Q: The target is the PsbP protein from Pontibacter: MKNFLLTLLILVSIKTVSFGQELAILQDTVSNYQIGVPVGWKYGVPADRSLALMAFRQKQTEEDVPRENFNLNILRRDEKSLDATYKKFLESIGTAEGFTIIEQGDTVINNRKYKYLIESHKNKYSKEDMHNYVLFTNREGTILILTMVTISPNFETYKALFDKIALSLHF

The starting nanobody is: QWQLVESGGGLVQAGGSLRLSCTASGFPIRFFTVGWYRQTAGNEREWVAFINQFGFTGYADSVKGRFTISRDNAKNTVYLQMNSLKPEDTAVYYCAAMDVDTFETSWGQGTPVTVSS

Computed backbone of the complex, before any changes:
Amino acid sequence: MKNFLLTLLILVSIKTVSFGQELAILQDTVSNYQIGVPVGWKYGVPADRSLALMAFRQKQTEEDVPRENFNLNILRRDEKSLDATYKKFLESIGTAEGFTIIEQGDTVINNRKYKYLIESHKNKYSKEDMHNYVLFTNREGTILILTMVTISPNFETYKALFDKIALSLHF
Amino acid sequence: QWQLVESGGGLVQAGGSLRLSCTASGFPIRFFTVGWYRQTAGNEREWVAFINQFGFTGYADSVKGRFTISRDNAKNTVYLQMNSLKPEDTAVYYCAAMDVDTFETSWGQGTPVTVSS
């Protein structure tokens, strides 16, 4: 069993964010983006490059069970429109037990238009109620999907961090 | 606890074809990115192909144009169609499924493929 961690990223700087979690800025010169990862989180690129990045919170105490993670998906050559990709995403997750759209719409982050989705569903394995914040945007024939994941009891605690991660995404 | 079961491996002549199956038991494959990997004795596992929950695919250079990955969520199964097989494709083939919510990864036990010259 070998790790899926691929280090193509150049650590540019650690930026202090207000009143909380610091972000380490990662720059990927192959996929041409940068994003902040909370300091202390583990991160990597799967060996098959099925995701541009995955990052997840680590256990802090013996009783802690981390539920927070995010991933960045960069889709090339398959979906030409943001609307079609959004529809496929909904078709995939919409069959999950307990799927509920909590909020959806359009927003602007760093002068770029996004579709956003806040949804919950029951994970079949863990039986936990997932509570995910998903952002969809495009650039020149690619679609970027940022998925920020936690469980329903934790969402209010982590929403501000998720907003900071979204603001840190540049491409 | 949850299982992936590979099948369809075997002995085949160079230039032949095989179709591998990876069937999930106890969990719905539609919420996973599924990859095929292969391993020869004494070496690390080598990535072969992936298919994500949206149906987007990717392939290692050594198999592009010869192998096709597909999924059938109704059968809870992912397939690897392997055409134009070469002796260099001889390996134990594994599937792996990564949960899109948690990144937990489940591995199959492997199915051996032997391509004779």
């Amino acid at each position: 069993m070998k790790n899926f961690l691929l280090t193509l990223l150049i650590l540019v700087s650690i930026k202090t964010v207000s009143f909380g979690q610091e972000l380490a800025i990662l720059q990927d010169t192959v996929s041409n983006y940068q994003i902040g990862v909370p300091v202390g989180w583990k991160y990597g690129v799967p060996a098959d490059r099925s995701l541009a990045l995955m990052a997840f919170r680590q256990k802090q105490t013996e009783e802690d069970v981390p539920r927070e993670n995010f991933n960045l998906n960069i889709l090339r050559r398959d979906e030409k429109s943001l609307d079609a990709t959004y529809k496929k995403f909904l078709e995939s997750i919409g069959t999950a037990e307990g799927f509920t759209i909590i909020e959806q719409g359009d927003t602007v982050i760093n002068n770029r238009k996004y579709k956003y989705l806040i949804e919950s569903h029951k994970n079949k394995y863990s039986k936990e109620d997932m509570h995910n914040y998903v952002l969809f945007t495009n650039r020149e024939g690619t679609i970027l999907i940022l998925t920020m994941v936690t469980i329903s009891p934790n969402f209010e605690t982590y929403k501000a961090l998720f907003d900071k991660i979204a603001l840190s995404l540049h491409f | 606890q949850w299982q992936l079961v590979e099948s369809g491996g075997g002995l085949v002549q160079a230039g032949g074809s095989l179709r591998l199956s990876c069937t999930a038991s106890g969990f719905p494959i539609r919420f996973f990115t599924v990859g095929w990997y292969r391993q020869t004795a004494g070496n690390e596992r080598e990535w072969v192909a992936f298919i994500n929950q949206f149906g987007f695919t990717g392939y290692a250079d050594s198999v592009k144009g010869r192998f096709t990955i597909s999924r059938d969520n109704a059968k809870n199964t992912v397939y690897l169609q392997m055409n134009s097989l070469k002796p260099e494709d001889t390996a134990v083939y594994y599937c792996a499924a990564m949960d899109v919510d948690t990144f937990e990864t489940s591995w199959g036990q492997g199915t051996p493929v032997t391509v004779s010259s």

A: All structures and binding outcomes here are computed predictions, not assay measurements.

Q: With residues numbered sequentially along each chain, what does Phe27Arg/Phe32Leu do in the binder's CDR1 loop?

A: The modelled interface deteriorates sharply from the starting design, which remains the reference. Both phenylalanines rest against target Tyr125, and the variant has no reliable pose. That tyrosine may favor aromatic neighbors, though either swap could be responsible.

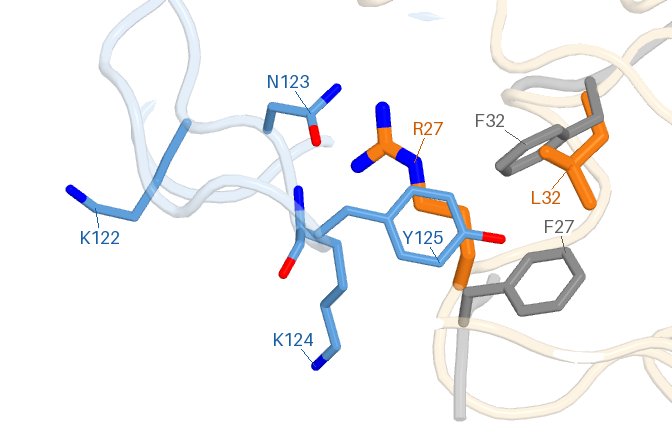
Phe27Arg/Phe32Leu is overlaid on the earlier pose, with old side chains gray, new ones orange and target residues, including Lys124 and Tyr125, blue. These views use one predicted model apiece and draw its polar contacts as dashes; the text follows the consensus of the predictions, so the two can differ.

Q: What about Phe27Val/Thr102Ser, in CDR1 and CDR3?

A: It underperforms in silico. Valine removes a ring that meets target Tyr125, while serine trims a threonine that only grazes target Asn69 and Asn123. The variant's placement is too uncertain to reveal new contacts.

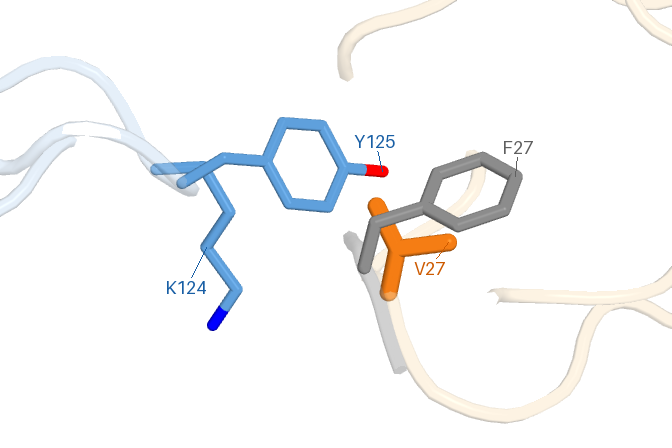
Phe27Val is shown beside target Lys124 and Tyr125.

Q: How does Phe50Leu/Phe56Met fare in CDR2?

A: It underperforms by a wide margin in silico. In the reference, binder Phe50 touches target Ser50, and binder Phe56 lies against target Leu75 and Glu79. Both replacements stay hydrophobic, so ring shape may matter, but there is no dependable pose to confirm it.

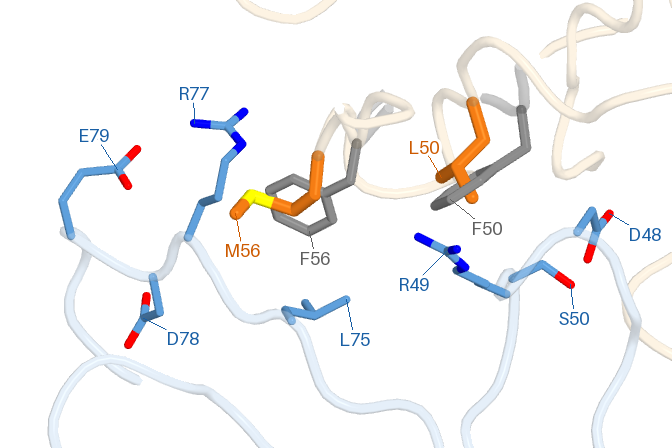
Phe50Leu/Phe56Met appears with target Asp48, Ser50, Leu75 and Glu79.

Q: And Phe56Lys/Asp101Tyr, spanning CDR2 and CDR3?

A: The modelled interface deteriorates severely, leaving no trustworthy pose. Binder Asp101 normally hydrogen-bonds to target His121, Asn123 and Asn132, a network that bulky tyrosine probably cannot reproduce. Lysine would also put a charge beside the target's hydrophobic Leu75.

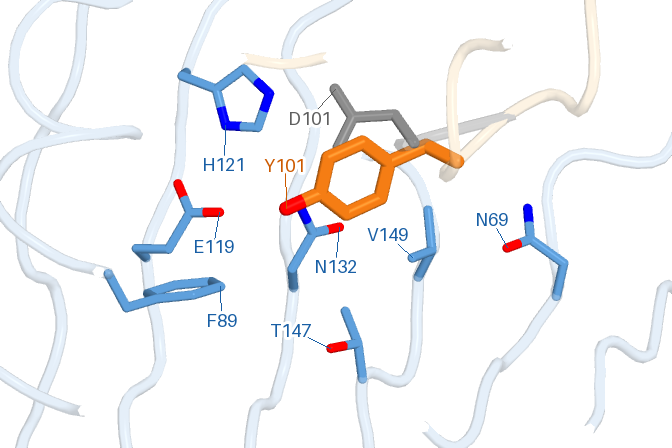
Asp101Tyr is drawn among target Asn69, His121 and Asn132.

Q: What comes of Ile29Leu/Phe31Tyr in CDR1?

A: The modelled interface improves, and both swaps enter the reference. Binder position 29 has no lasting target contact before or after, while the ring at 31 shifts from target Ala96 to Ile93. The backbone of binder Arg30 gains a hydrogen bond to target Ser92, and binder Phe27 replaces Pro28 against target Lys124. The loop may sit better, though neither swap earns the credit alone.

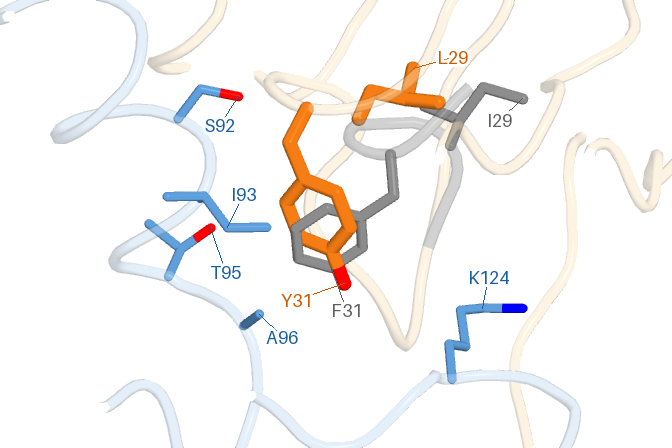
Ile29Leu/Phe31Tyr is shown with target Ser92, Ile93, Ala96 and Lys124.

Q: What does Leu29Phe/Tyr31Phe do at those same positions?

A: It underperforms the new reference in silico. The ring that meets target Ile93 loses its hydroxyl, and binder position 29, which has no steady target contact, gains bulk. Either might disturb the loop, but the new pose is unresolved.

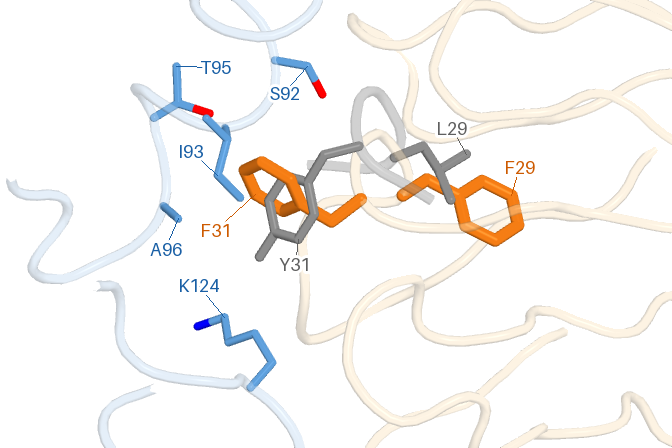
Leu29Phe/Tyr31Phe appears with target Ile93, Thr95 and Ala96.

Q: How about Asn52Ser/Ser106Val, in CDR2 and CDR3?

A: The modelled interface holds about level, so the reference stays. Binder position 52 loses faint contact with target Asn73 and Leu75, and valine cannot keep serine's hydrogen bond to target Tyr125. Other contacts rearrange, with new hydrogen bonds from binder Tyr31 to the target's Thr95 backbone and from the binder's Gln53 backbone to target Ser92 perhaps compensating.

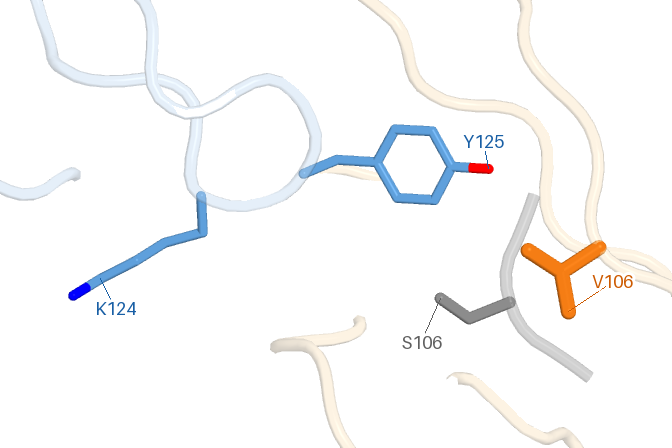
Ser106Val is drawn beside target Lys124 and Tyr125.

Q: What happens with Tyr31Phe/Thr102Ser?

A: The modelled interface deteriorates greatly. In the reference, binder Tyr31 leans on target Ile93 and binder Thr102 brushes target Asn123. Only a hydroxyl and a methyl group disappear, and without a credible pose the contacts cannot explain so large a drop.

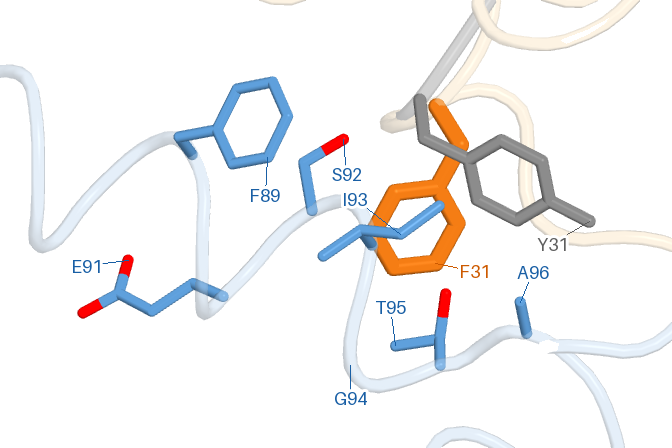
Tyr31Phe is overlaid on the earlier pose near target Ser92, Ile93 and Thr95.

Q: And Phe54Leu alone, in CDR2?

A: It outperforms the reference in silico and takes its place. Phenylalanine contacts target Leu75, Thr85, Phe89 and Ile145, whereas leucine settles against Lys88 and Phe89 on a target helix. CDR1 also loses contacts with target Ser92 and Ile93, so the gain may reflect an easier fit for the smaller hydrophobic side chain.

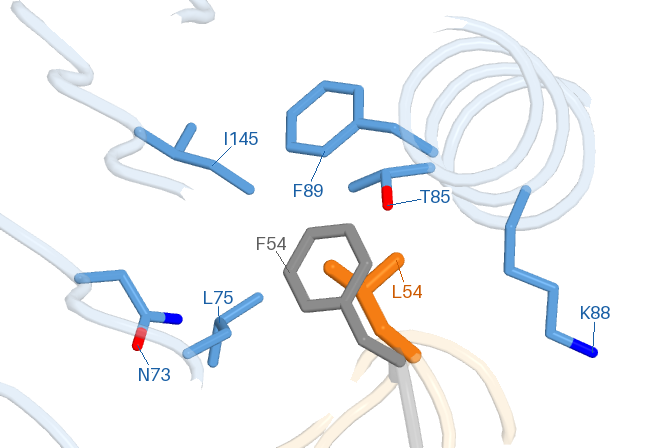
Phe54Leu is shown among target Leu75, Thr85, Lys88, Phe89 and Ile145.

Q: What follows from Phe27Tyr/Val100Pro, in CDR1 and CDR3?

A: The modelled interface improves, and this becomes the reference. Binder Tyr27 presses on target Lys124, which phenylalanine only skimmed, and binder Arg30 gains a salt bridge to target Glu91, although some packing elsewhere is lost. Proline, like valine, hardly reaches target Asn71. It might help by stiffening CDR3, but its effect is not isolated.

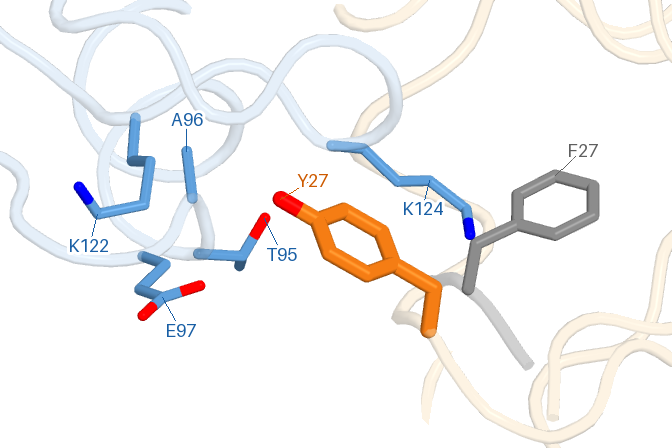
Phe27Tyr appears with target Thr95, Ala96 and Lys124.

Q: How does the trial of Tyr27Phe/Phe50Trp turn out?

A: The pair outperforms in silico and is carried forward as the reference. Either ring at binder position 27 meets target Lys124. In CDR2, Trp50 keeps the contact with target Ser50, extends onto target Asp48 and hydrogen-bonds to its backbone. Tryptophan's broader ring and NH donor plausibly explain the gain.

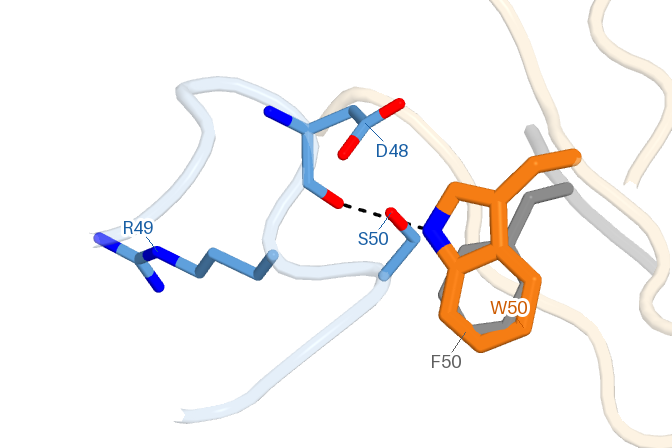
Phe50Trp is drawn beside target Asp48, Arg49 and Ser50.

Q: What about Leu54Ile?

A: The modelled interface deteriorates. Isoleucine retains target Lys88 and Phe89, adds target Thr85 and makes a backbone hydrogen bond to target Lys80, so the contacts do not explain the loss. Branching close to the backbone may suit this site less well.

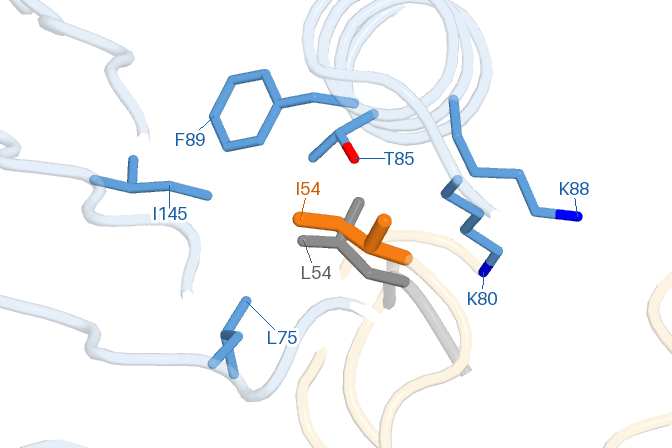
Leu54Ile is shown with target Lys80, Thr85, Lys88 and Phe89.

Q: And Tyr31Thr/Asp99Glu, in CDR1 and CDR3?

A: This variant underperforms heavily in silico. Binder Tyr31 now spans target Ser92, Ile93, Thr95 and Ala96, a patch threonine scarcely reaches, and binder Arg30 loses its salt bridge. Glutamate keeps aspartate's contacts with target Asn123 and Tyr125. The missing ring looks the likelier cause, though the longer acid may contribute.

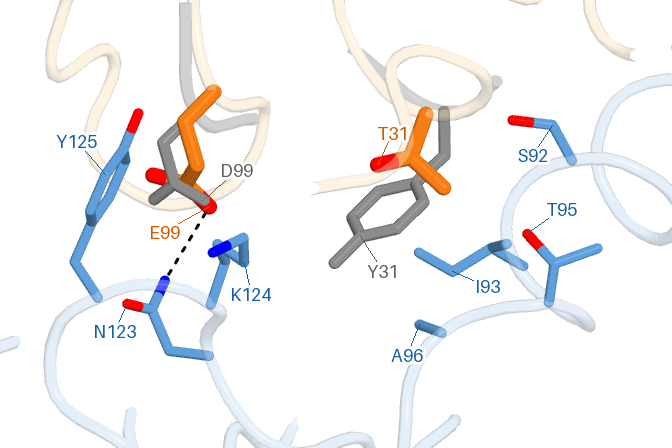
Tyr31Thr/Asp99Glu appears with target Ser92, Ile93, Asn123 and Tyr125.

Q: What does Arg30Lys/Gln53Trp do across CDR1 and CDR2?

A: It brings a large deterioration in the modelled interface. Lysine keeps the positive charge but lies against target Thr95, without arginine's salt bridge to target Glu91. Tryptophan touches target Phe89 and Ser92, but the hydrogen bond from the binder's backbone at 53 to that serine disappears. Added bulk apparently cannot replace these polar links.

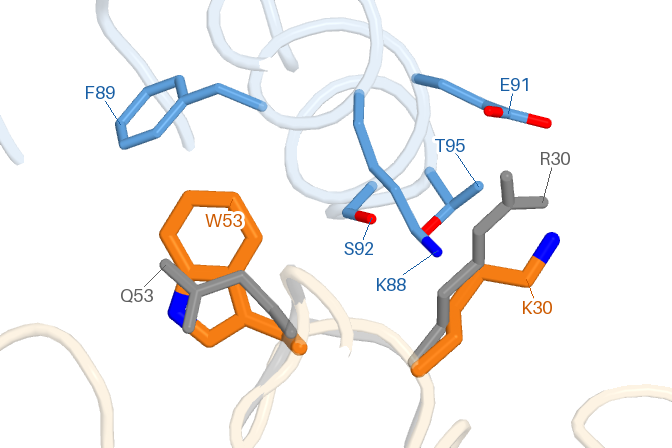
Arg30Lys/Gln53Trp is drawn with target Phe89, Glu91, Ser92 and Thr95.

Q: How does Tyr31Phe/Leu54Phe, restoring two starting residues, compare?

A: In silico, it falls far below the reference. Binder Phe31 keeps only target Ile93 from tyrosine's patch, and binder Arg30 lets go of target Glu91 and Ser92. Binder Phe54 reaches more of the target than leucine does, again suggesting that wider contact there need not mean better fit.

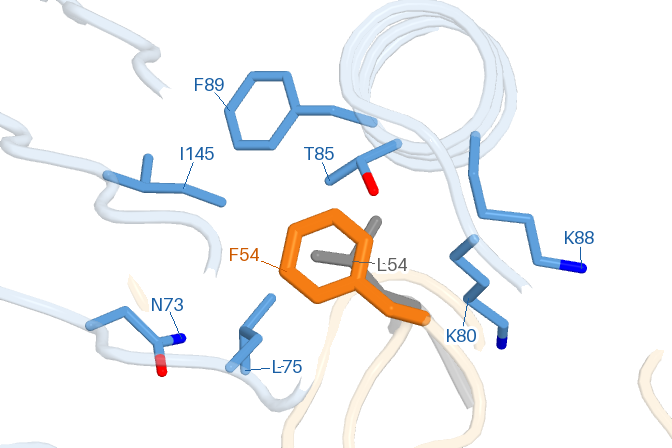
Leu54Phe is shown among target Leu75, Thr85, Lys88, Phe89 and Ile145.

Q: What about Phe27Tyr/Ser106Tyr?

A: The modelled interface deteriorates steeply. Binder position 27 still meets target Lys124, but position 106 trades its hydrogen bond to target Tyr125 for packing, and binder Arg30 loses its salt bridge. Since an earlier improvement includes Tyr27, crowding at 106 seems the more likely cause.

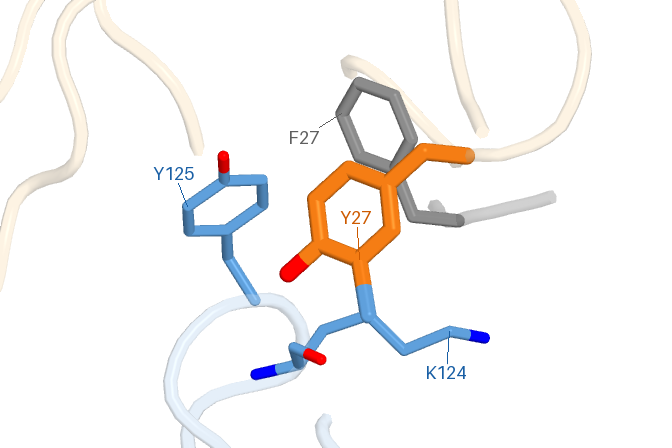
Phe27Tyr appears beside target Lys124 and Tyr125.

Q: And Asp99His alone, in CDR3?

A: It underperforms drastically in silico. Aspartate hydrogen-bonds to target Asn123 and rests against target Tyr125, whereas the histidine variant cannot be placed with confidence. The site seems to prefer a short acidic side chain to a ring.

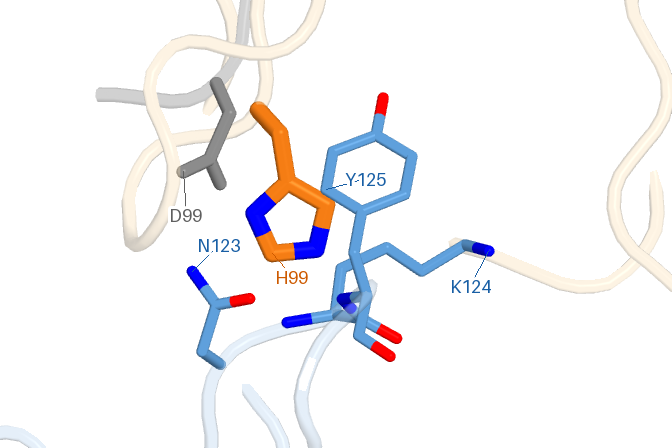
Asp99His is overlaid on the earlier pose beside target Asn123, Lys124 and Tyr125.

Q: What happens with Phe56Leu in the binder's CDR2?

A: The modelled interface deteriorates. Leucine still meets target Leu75 and Arg77, while the backbone hydrogen bond to target Ser92 passes from binder Gln53 to Arg30. A flat ring may cover this surface better, though the contacts give no clear answer.

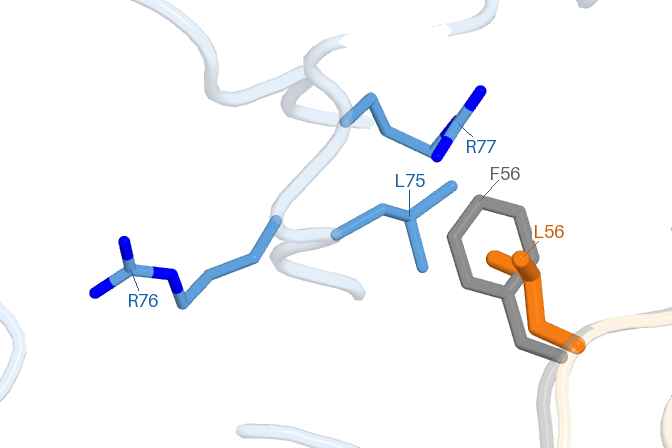
Phe56Leu is drawn with target Leu75, Arg76 and Arg77.

Q: Which design is best overall?

A: The reference carrying Ile29Leu/Phe31Tyr/Phe50Trp/Phe54Leu/Val100Pro far outperforms the start in silico, with a confidently predicted interface. Its sequence is: QWQLVESGGGLVQAGGSLRLSCTASGFPLRYFTVGWYRQTAGNEREWVAWINQLGFTGYADSVKGRFTISRDNAKNTVYLQMNSLKPEDTAVYYCAAMDPDTFETSWGQGTPVTVSS

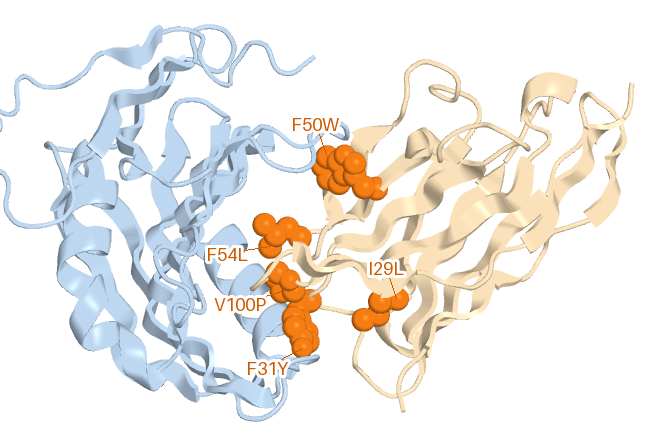
The whole final complex shows the target in pale blue and the binder in pale orange, with side chains that differ from the start as orange spheres.

Q: What does this target want from a binder?

A: In CDR1, the predictions favor Arg30 pairing with target Glu91, Tyr31 covering the target patch from Ser92 to Ala96, and aromatic rings at 27 and 32 beside target Lys124. In CDR2, they favor Trp50 against target Asp48 and Ser50, Gln53 by target Ser92, Leu54 on target Lys88 and Phe89, and phenylalanine at 56 over target Leu75 and Arg77.

In CDR3, small polar side chains supply the modelled hydrogen bonds: Asp99 to target Asn123, Asp101 to target His121, Asn123 and Asn132, and Ser106 to target Tyr125. Binder Phe103, never varied, covers a hydrophobic patch that includes target Leu51 and Met54.

Single swaps argue most directly against phenylalanine or isoleucine at binder position 54, leucine at 56 and histidine at 99. With less certainty, since those swaps come in pairs, the predictions also disfavor removing the ring or hydroxyl at 31, replacing arginine at 30, and adding bulk at 53, 101 or 106.